The target is sirohydrochlorin cobaltochelatase from Corynebacterium, an enzyme that inserts cobalt into a cobalamin precursor; the chain used here may be one domain of it. The binder is a nanobody of 119 residues. Everything reported here, structures and outcomes alike, is computed rather than measured: binding is predicted in silico from a model's score for the interface. Residues are numbered sequentially along each chain, so the nanobody numbers do not follow an antibody scheme.

Target sequence: MAIIVLSHGSRHPAAAGAVEELARATEDLTGEVTRAAYLDFTAPTLADAALTLALAGETQATVVPLLFTEGYHARVDVPTVAAEASELTGVDLRVAPVLGTGSDIAALLAARVHDPSAHLVIYSVGSSNAQANAAVERLAVRVGDLTGQSTSCIFATKAAGTPYGLAGVDAQCATHGSAEVLPLFVAPGLLLDLLEPRGVHRIGKTYDGGVPEPLGAALAPIVAARARGGAPGVVHARHSGQVAPVRFPLRGHATSVTVRN

Starting nanobody: QVQLVESGGGLVQAGGSLRLSCAASGYTLSGGIMGWYRQAPGKERELVAGIINRVGTTYYADSVKGRFTISRDNAKNTVYLQMNSLKPEDTAVYYCAAKNKKNLQEKYWGQGTQVTVSS

Backbone model:
């Protein structure tokens, strides 16, 4: 069954490339056709991705929302956009669980720690939804349990409280002497870029340009798990006896002509 | 019964243009999706362009982006492929195909139209 990794979309110039790398890593890991799609700012939309899958011979796909919390996007926007894309193309689109903040995400963050003596800062976008922010705070506790290191959570936006962003990270560095930042981000982003080092404290593993590295393609096993395990009612397609799906780019097989009686 | 009939192929010099048509009968365009595919000698059939007929959402293969345009006329039950800046590499038999969005297992093919681009 084909997989669509569904990103919010971003104006950041490197974000789409990172989501495409995650889609390729998921396809390599699962052997399932995997495509990126975006809710906003970036093509392809979910309908665009579903059209290409339909024309390639896919009849259904699992949509994995690239979201860590159960906010408005997860509850409303993703199901709405999936239903619309399904109506337009006829592709059966099943919405998988979000990435979440569970034990597999905690293990991934813990595995990225470089300094075993540092205070760890889980860094997330933040939300006006207190329950979503609390889920990230519990994730920080889980990472602390896994690593044996002290942890805290700092949000990139003031909607989740103050201090936030770089000022929040700096306060943790001052309190603990140093800190390592573990970004809860799928892809590069403008809010993550604001953490560009100021030369005072180590801020976790950097990616080119001196900002902490997002999770990126390392999420592929977790994406695969959400697509495979699914929410209640998700069903993998049976082999229907049709010709094998054409892979994208389409150098694959044409489907036989069906003549109705 | 569903029939798709392609027309508009032919011989053209490199840099020239052709417009392919795919007239459908027994199939209502506004309820489905359609694609243009091509097959060159000794190669597998490949998707060139696609369209969601009701809303006009389109797809293009990288090899034809900016040169080819898919469009539809739901009143005439016809899909078009405008091919500009043609190259010898575009030489192929061009097929239209239709899928019923209520049952994507139903796929219908035309008989194809030859496009030959000479250098």
């Amino acid at each position: 069954m084909a997989i669509i990794v569904l990103s919010h979309g971003s104006r950041h110039p490197a974000a789409a490339g990172a989501v495409e790398e995650l889609a390729r890593a998921t396809e390599d890991l699962t052997g399932e056709v995997t495509r990126a799609a975006y809710l906003d700012f970036t093509a392809p939309t979910l309908a665009d991705a579903a059209l290409t899958l339909a024309l390639a011979g896919e009849t259904q796909a699992t949509v994995v929302p690239l979201l860590f919390t159960e906010g408005y996007h997860a509850r409303v926007d993703v199901p709405t956009v999936a239903a619309e894309a399904s109506e337009l193309t006829g592709v059966d689109l099943r919405v998988a669980p979000v990435l979440g903040t569970g034990s597999d995400i905690a293990a991934l963050l813990a595995a990225r720690v470089h300094d075993p003596s540092a205070h760890l800062v889980i860094y997330s976008v933040g939300s006006s939804n207190a329950q979503a922010n609390a889920a990230v705070e519990r994730l920080a506790v889980r990472v602390g349990d896994l690593t044996g290191q002290s942890t805290s959570c700092i949000f990139a936006t003031k909607a989740a409280g103050t201090p936030y962003g770089l000022a929040g990270v700096d306060a943790q560095c001052a309190t603990h002497g140093s800190a390592e930042v573990l970004p809860l981000f799928v892809a590069p982003g403008l809010l993550l870029d604001l953490l560009e080092p100021r030369g005072v404290h180590r801020i976790g593993k950097t990616y080119d340009g001196g900002v902490p590295e997002p999770l990126g393609a390392a999420l592929a096993p977790i994406v695969a798990a959400r697509a495979r395990g699914g929410a209640p009612g998700v069903v993998h397609a049976r082999h229907s006896g049709q010709v094998a799906p054409v892979r994208f780019p389409l150098r694959g097989h044409a489907t036989s002509v069906t003549v109705r009686n | 019964q569903v029939q798709l009939v392609e027309s508009g192929g032919g011989l053209v010099q490199a840099g020239g243009s052709l417009r392919l048509s795919c007239a459908a009968s027994g199939y209502t365009l506004s309820g489905g999706i359609m694609g243009w595919y091509r097959q060159a000698p000794g190669k597998e059939r490949e998707l060139v362009a696609g369209i969601i007929n009701r809303v006009g959402t389109t797809y293009y293969a990288d090899s034809v982006k900016g040169r080819f345009t898919i469009s539809r006329d739901n009143a005439k039950n016809t899909v078009y492929l405008q091919m500009n800046s043609l190259k010898p590499e575009d030489t192929a038999v061009y097929y239209c195909a239709a899928k019923n969005k209520k049952n994507l297992q139903e796929k219908y093919w035309g008989q194809g139209t030859q496009v030959t681009v000479s250098s």

In the starting model, the nanobody sits on a largely greasy patch of the target formed by two helical stretches and the loops beside them. From CDR1, Ile33 lies against target Leu51 and Leu55. From CDR2, Ile52 contacts target Leu51, Leu88 and Thr89, Val55 contacts Leu88, and Tyr59 rests on Thr52, while Arg54 forms a salt bridge with target Glu87. CDR3 contributes Leu104, which fills a pocket lined by target Ala54, Thr59, Gly90 and Val91; Lys99, which hydrogen-bonds to the backbone of Ala54; and Lys101, which pairs with Glu87. Two framework residues, Tyr37 and Leu47, both reach target Leu55. Each candidate below changes the best design so far, called the parent.

The first candidate carries V55I, in CDR2. In the parent, Val55 makes a hydrophobic contact with target Leu88. Versus the parent, V55I is predicted to bind equally well, and the parent is retained. Ile55 keeps the contact with Leu88, and binder Glu44 newly touches target Thr258. The substitution exchanges one branched aliphatic side chain for a slightly larger one, which probably explains why so little changes.

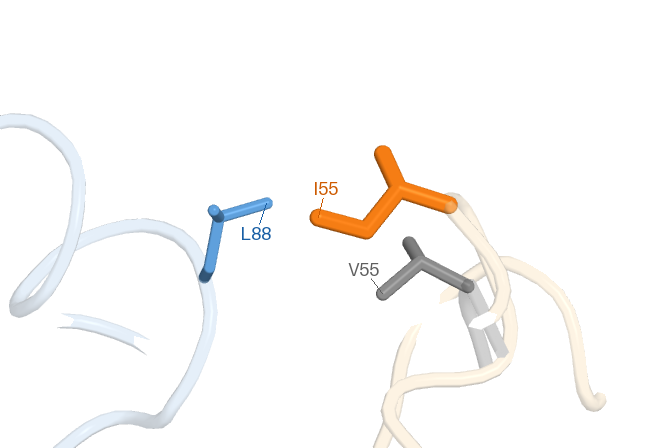
Close-up of V55I with target Leu88; the old side chain is gray, the new one orange and the target residue blue. Each close-up shows one of several predicted models, with close polar atoms joined by dashes; only those that persist from model to model count as bonds in the text.

The next candidate places a side chain at Gly50, at the start of CDR2, where the parent's glycine only grazes target Leu51 and Leu55. It is through G50I that the binder is modified, and its predicted affinity for the target falls by a large margin. The parent stays. The model no longer settles on a reliable pose, so no new contacts can be read. Glycine has no side chain, and a likely reason is that the added bulk of isoleucine does not fit between the binder and the helix.

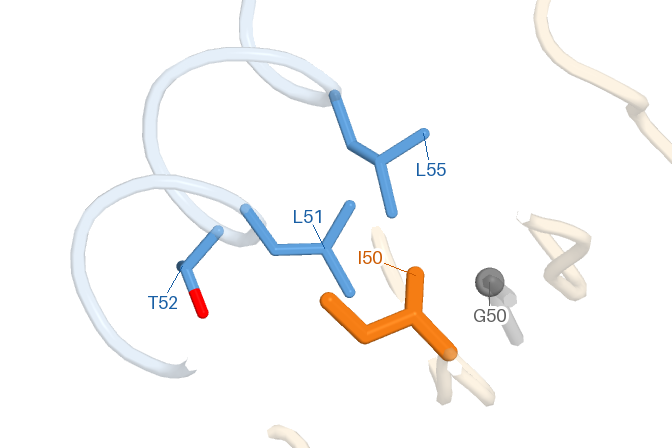
Close-up of G50I with target Leu51, Thr52 and Leu55.

Position 50 is substituted again, now together with a CDR3 residue, in G50W/Y108N. Gly50 is again in slight contact with Leu51 and Leu55, while Tyr108 has no lasting contact with the target. For the double mutant G50W/Y108N, target binding is predicted to be greatly diminished, and the parent is kept. Neither new residue can be placed with confidence. Tryptophan is far bulkier than glycine, which may be the main problem, but the two substitutions are not separated here.

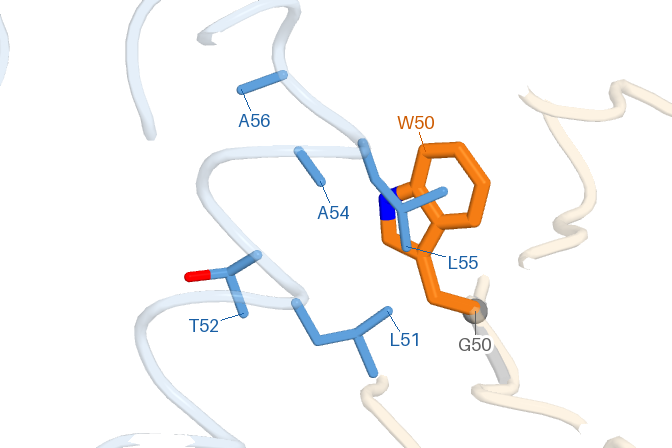
Close-up of G50W, laid onto the pose of the earlier design, with target Leu51, Thr52, Ala54, Leu55 and Ala56.

Attention moves to CDR1 with I33M. Ile33 lies against target Leu51 and Leu55 in the parent. If I33M is applied to the binder, binding is expected to go down, and the parent does not change. The modelled pose becomes unreliable, so the contacts of Met33 are unknown. Methionine is also hydrophobic, but it is longer and more flexible than isoleucine, and may fill this space less well.

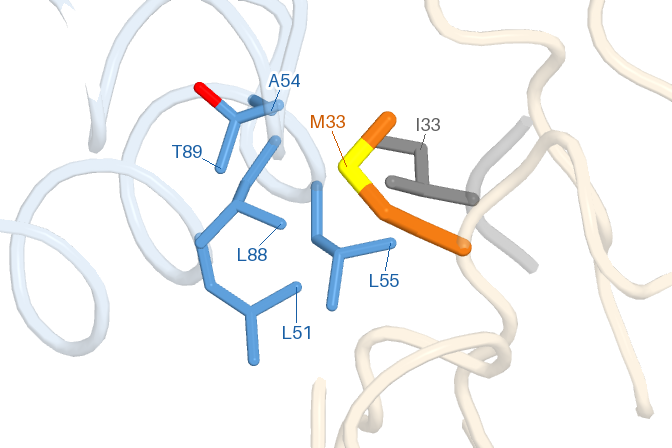
Close-up of I33M with target Leu51, Ala54, Leu55, Leu88 and Thr89.

I51Y alters CDR2 beside Gly50. Ile51 makes only a marginal contact with target Leu51. Versus the parent, I51Y is predicted to bind far worse, and it is not carried forward. Here too the model loses a dependable pose. The old residue contributes little direct contact, so the loss probably reflects the difficulty of accommodating a large aromatic ring in place of a compact aliphatic side chain.

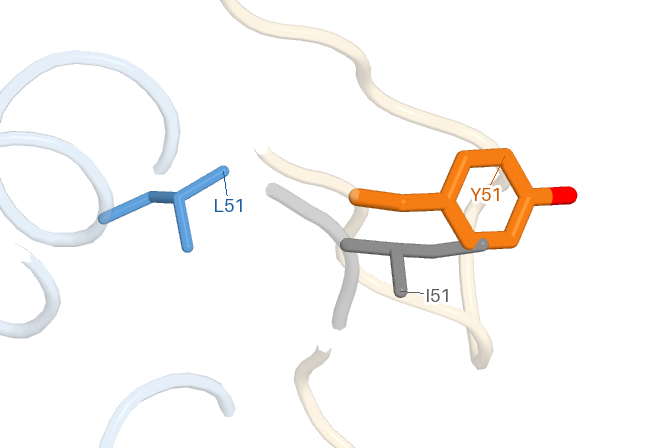
Close-up of I51Y with target Leu51.

I52K tests the centre of CDR2, where Ile52 is buried against target Leu51, Leu88 and Thr89. It is through I52K that the binder is modified, and its affinity for the target is predicted to fall steeply. The parent remains in place. No trustworthy arrangement emerges for Lys52. The likely reason is polarity: a charged side chain is a poor substitute for an aliphatic one between two leucines.

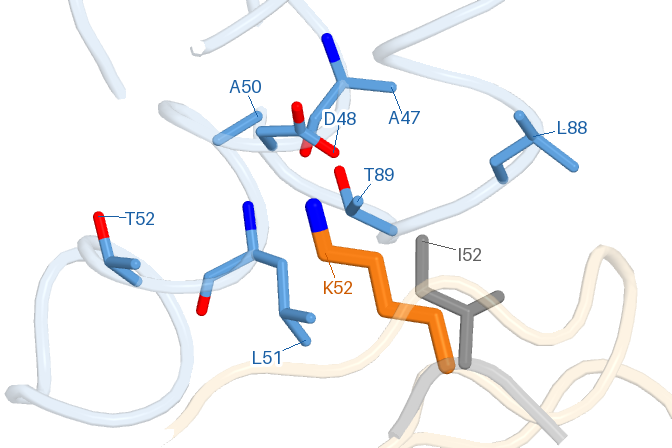
Close-up of I52K, laid onto the pose of the earlier design, with target Ala47, Asp48, Ala50, Leu51, Thr52, Leu88 and Thr89.

In CDR3, K101T replaces a charged residue with a small, uncharged one. Lys101 forms a salt bridge with target Glu87 and also hydrogen-bonds to that residue's backbone. For mutant K101T, target binding is predicted to be enhanced, and this design becomes the new parent. Thr101 gives up both interactions with Glu87 and instead rests against target Thr89. The listed contacts do not obviously account for a gain; one possibility is that the shorter, neutral side chain avoids the cost of holding a lysine at the interface.

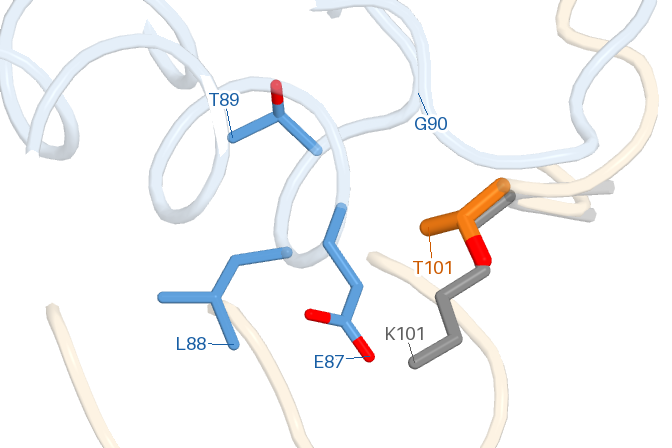
Close-up of K101T, with the old binder laid onto the new pose, showing target Glu87, Leu88, Thr89 and Gly90.

With Thr101 in place, the following candidate is R54S, in CDR2. In this parent Arg54 has only a light contact with target Glu87 and Leu88, rather than the salt bridge seen in the starting model. If R54S is applied to the binder, binding is expected to stay about flat, and Arg54 is retained. Ser54 still brushes Leu88 but no longer reaches Glu87, and binder Asp62 gains a contact with target Thr255. Since the arginine was contributing little contact here, its removal plausibly costs little.

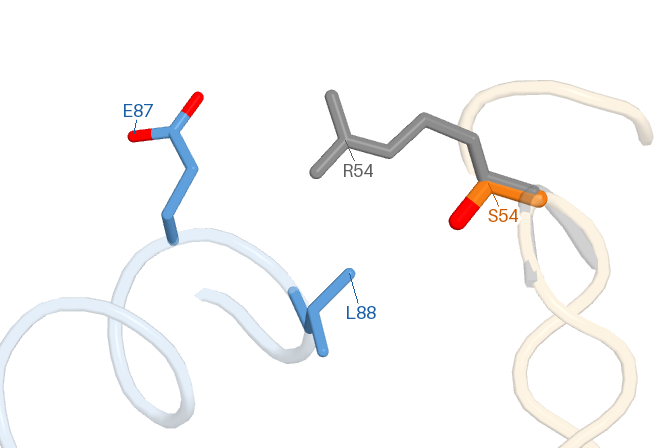
Close-up of R54S with target Glu87 and Leu88.

Two substitutions arrive together in I33L/T57S. Ile33, in CDR1, touches target Leu51 and Leu55; Thr57, in CDR2, lies against target Asp48. Versus the parent, I33L/T57S is predicted to bind better, and both changes are carried forward. Leu33 keeps Leu51 and exchanges Leu55 for Thr89, Ser57 makes only light contact with Asp48 and Leu51, and the unchanged Ile52 gains target Ala47. Leucine matches isoleucine in size and greasiness but differs in shape, which may allow the new arrangement. The gain belongs to the pair, as neither substitution is tested alone.

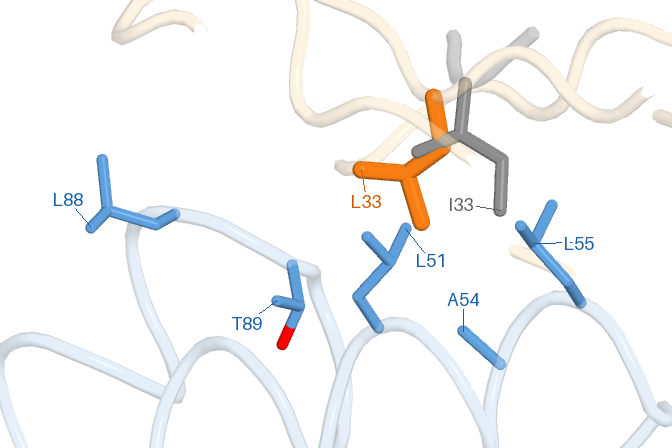
Close-up of I33L with target Leu51, Ala54, Leu55, Leu88 and Thr89.

R54S is now tried in the new parent, which carries Leu33, Ser57 and Thr101. Arg54 again has only a slight contact with target Glu87 and Leu88. It is through R54S that the binder is modified, and its predicted affinity for the target holds roughly steady. The arginine stays. Ser54 retains a faint contact with Leu88 alone. As before, the most likely explanation is that little contact was there to lose.

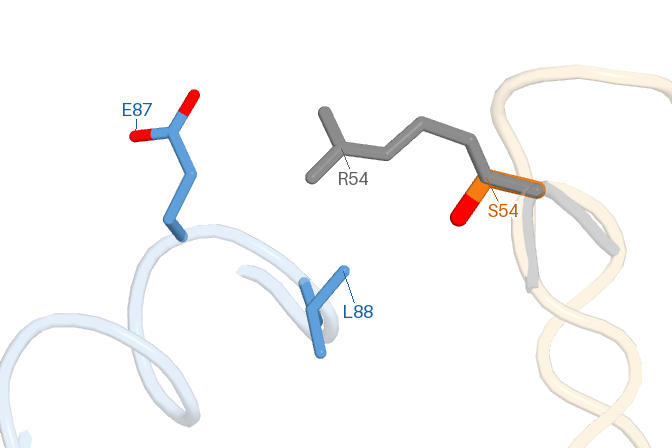
Close-up of R54S in the updated parent, with target Glu87 and Leu88.

Position 33 is revisited with L33Y. Leu33 contacts target Leu51 and Thr89. For mutant L33Y, target binding is predicted to be greatly diminished, and Leu33 is kept. The model offers no firm placement for Tyr33. Tyrosine is larger than leucine and carries a polar hydroxyl, so a misfit in this hydrophobic space is the probable cause.

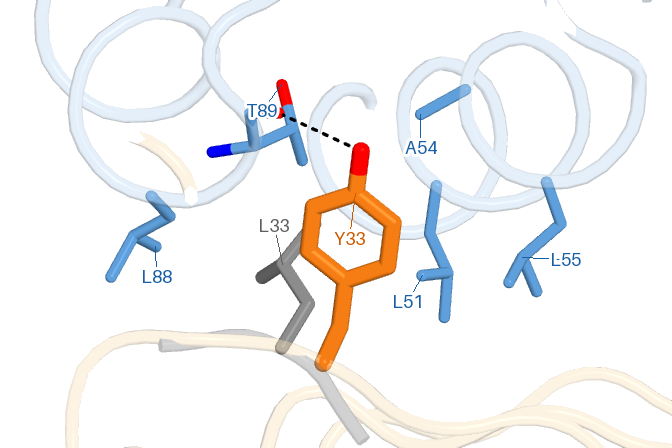
Close-up of L33Y with target Leu51, Ala54, Leu55, Leu88 and Thr89.

L104R puts a positive charge at the tip of CDR3, where Leu104 occupies the pocket formed by target Ala54, Thr59, Gly90 and Val91. If L104R is applied to the binder, binding is expected to go down, and the parent is unchanged. Yet Arg104 is far from idle: it forms a salt bridge with target Asp92, hydrogen-bonds to the backbone of Thr59, and still touches Thr59 and Gly90. Elsewhere, binder Glu44 and Lys107 gain hydrogen bonds, to target Thr258 and to the backbone of Leu55. The new polar contacts apparently do not repay the loss of leucine's hydrophobic contacts with Ala54 and Val91.

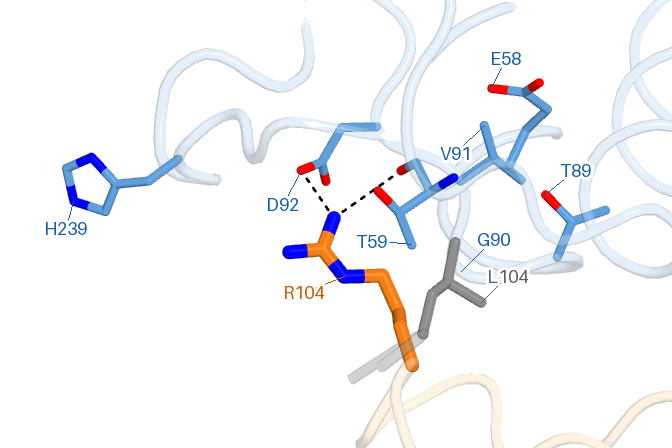
Close-up of L104R with target Glu58, Thr59, Thr89, Gly90, Val91, Asp92 and His239.

Y59N, at the end of CDR2, exchanges an aromatic ring for a small amide. Tyr59 rests on target Thr52 in the parent. Versus the parent, Y59N is predicted to bind better, and it is carried forward. Asn59 hydrogen-bonds both to Thr52 and to the backbone of Asp48, and also lies against Asp48; nearby, binder Leu47 picks up a contact with Thr52. A compact polar side chain seems well matched to this more polar edge of the site.

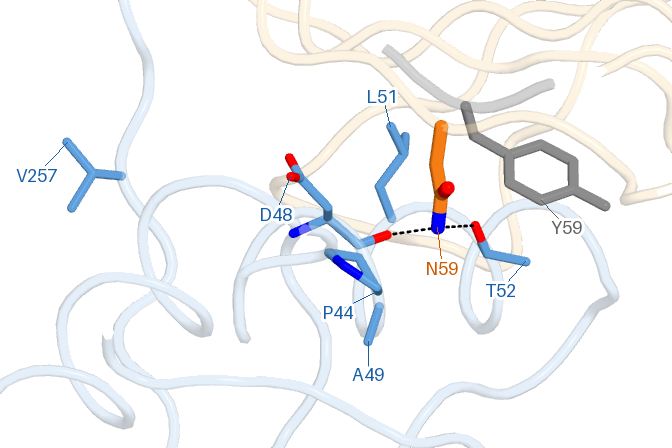
Close-up of Y59N with target Pro44, Asp48, Ala49, Leu51, Thr52 and Val257.

S57A removes a hydroxyl from CDR2. Ser57 has slight contact with target Asp48 and Leu51. It is through S57A that the binder is modified, and its predicted affinity for the target falls. Ser57 is retained. Ala57 makes the same light contacts, so position 57 itself does not explain the result. The modelled pose shifts, however, and Ile52 loses its contact with target Ala47, which may account for part of the drop.

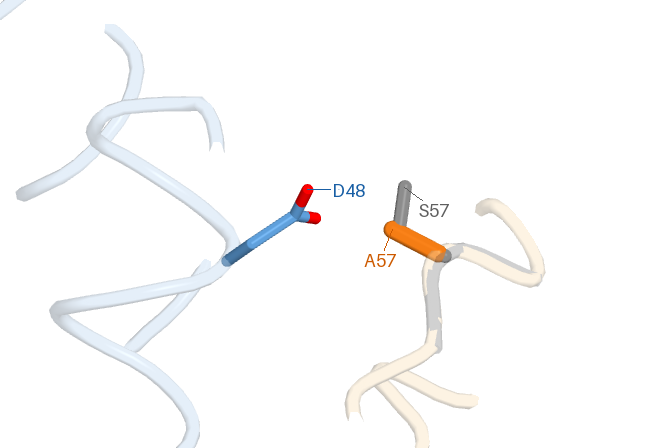
Close-up of S57A, with the old binder laid onto the new pose, showing target Asp48.

L104P returns to the CDR3 pocket, where Leu104 contacts target Ala54, Thr59, Gly90 and Val91. For mutant L104P, target binding is predicted to be diminished, and the leucine remains. Pro104 has no lasting contact with the target. Proline is smaller and more rigid than leucine, and the loss of all four hydrophobic contacts is the likely reason.

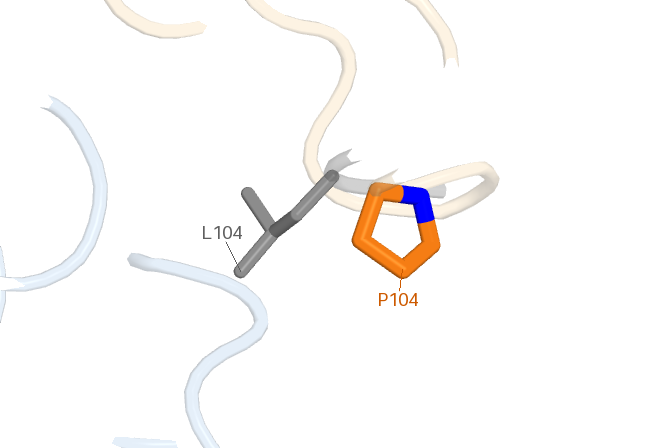
Close-up of L104P, with the old binder laid onto the new pose; no target residue is close enough to be drawn.

K107Q neutralizes a charge in CDR3. Lys107 only skims target Leu55. If K107Q is applied to the binder, binding is expected to stay about flat, and Lys107 is kept. Gln107 has no stable contact, and the pose shifts somewhat. A residue with so little contact probably has little to lose.

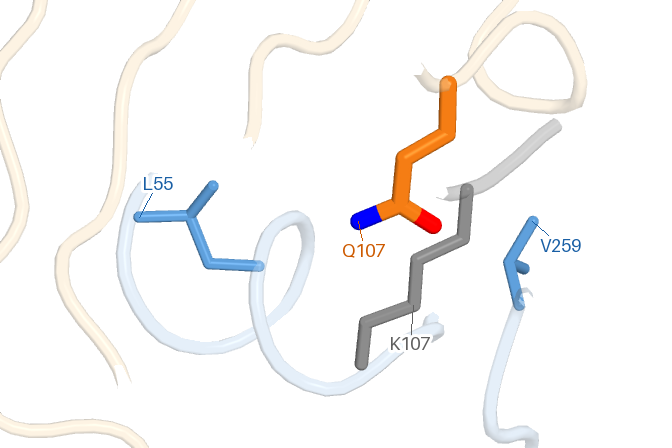
Close-up of K107Q with target Leu55 and Val259.

The best design is therefore the parent that carries I33L, T57S, Y59N and K101T. It is predicted to bind far better than the starting nanobody, with a confidently modelled interface.

Final nanobody: QVQLVESGGGLVQAGGSLRLSCAASGYTLSGGLMGWYRQAPGKERELVAGIINRVGSTNYADSVKGRFTISRDNAKNTVYLQMNSLKPEDTAVYYCAAKNTKNLQEKYWGQGTQVTVSS

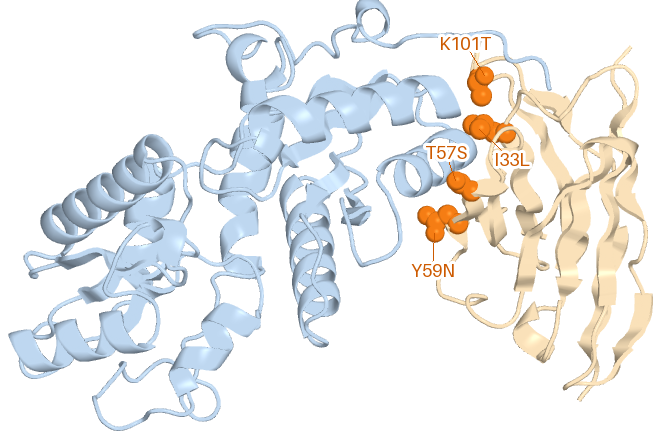
The whole final complex, with the target in pale blue, the binder in pale orange and the side chains that differ from the start shown as orange spheres.

In this model, the target wants a compact hydrophobic core from its binder, with polar contacts placed around the edge. Binder positions 33, 52 and 104 carry much of that core, against target Leu51, Leu88, Thr89 and the pocket from Ala54 to Val91. The predictions favor leucine at 33, although its gain came jointly with T57S; methionine and tyrosine both fare worse there. They favor isoleucine over lysine at 52, and leucine at 104, where neither arginine's new polar bonds nor proline's small ring makes up for what is lost. Position 55 accepts either valine or isoleucine against Leu88.

Close to the helix, room appears to be scarce. Glycine is favored at 50, with isoleucine clearly worse and tryptophan worse in a paired test, and a large ring at 51 is best avoided.

At the edge, asparagine at 59 suits Thr52 and the backbone of Asp48 better than tyrosine does. Serine is preferred to alanine at 57, though the contacts only partly say why, and its merit relative to threonine is unresolved. Threonine at 101 is favored over lysine despite the lost salt bridge, a reminder that an added charge pair is not automatically a gain. Arg54 does pair with Glu87 in the final model, but serine was tried only where that contact was slight, so the value of the pair remains open. Position 107 tolerates lysine or glutamine. Overall, the predictions favor preserving the greasy core, keeping bulk away from positions 50 and 51, and using small polar side chains where the target surface itself turns polar.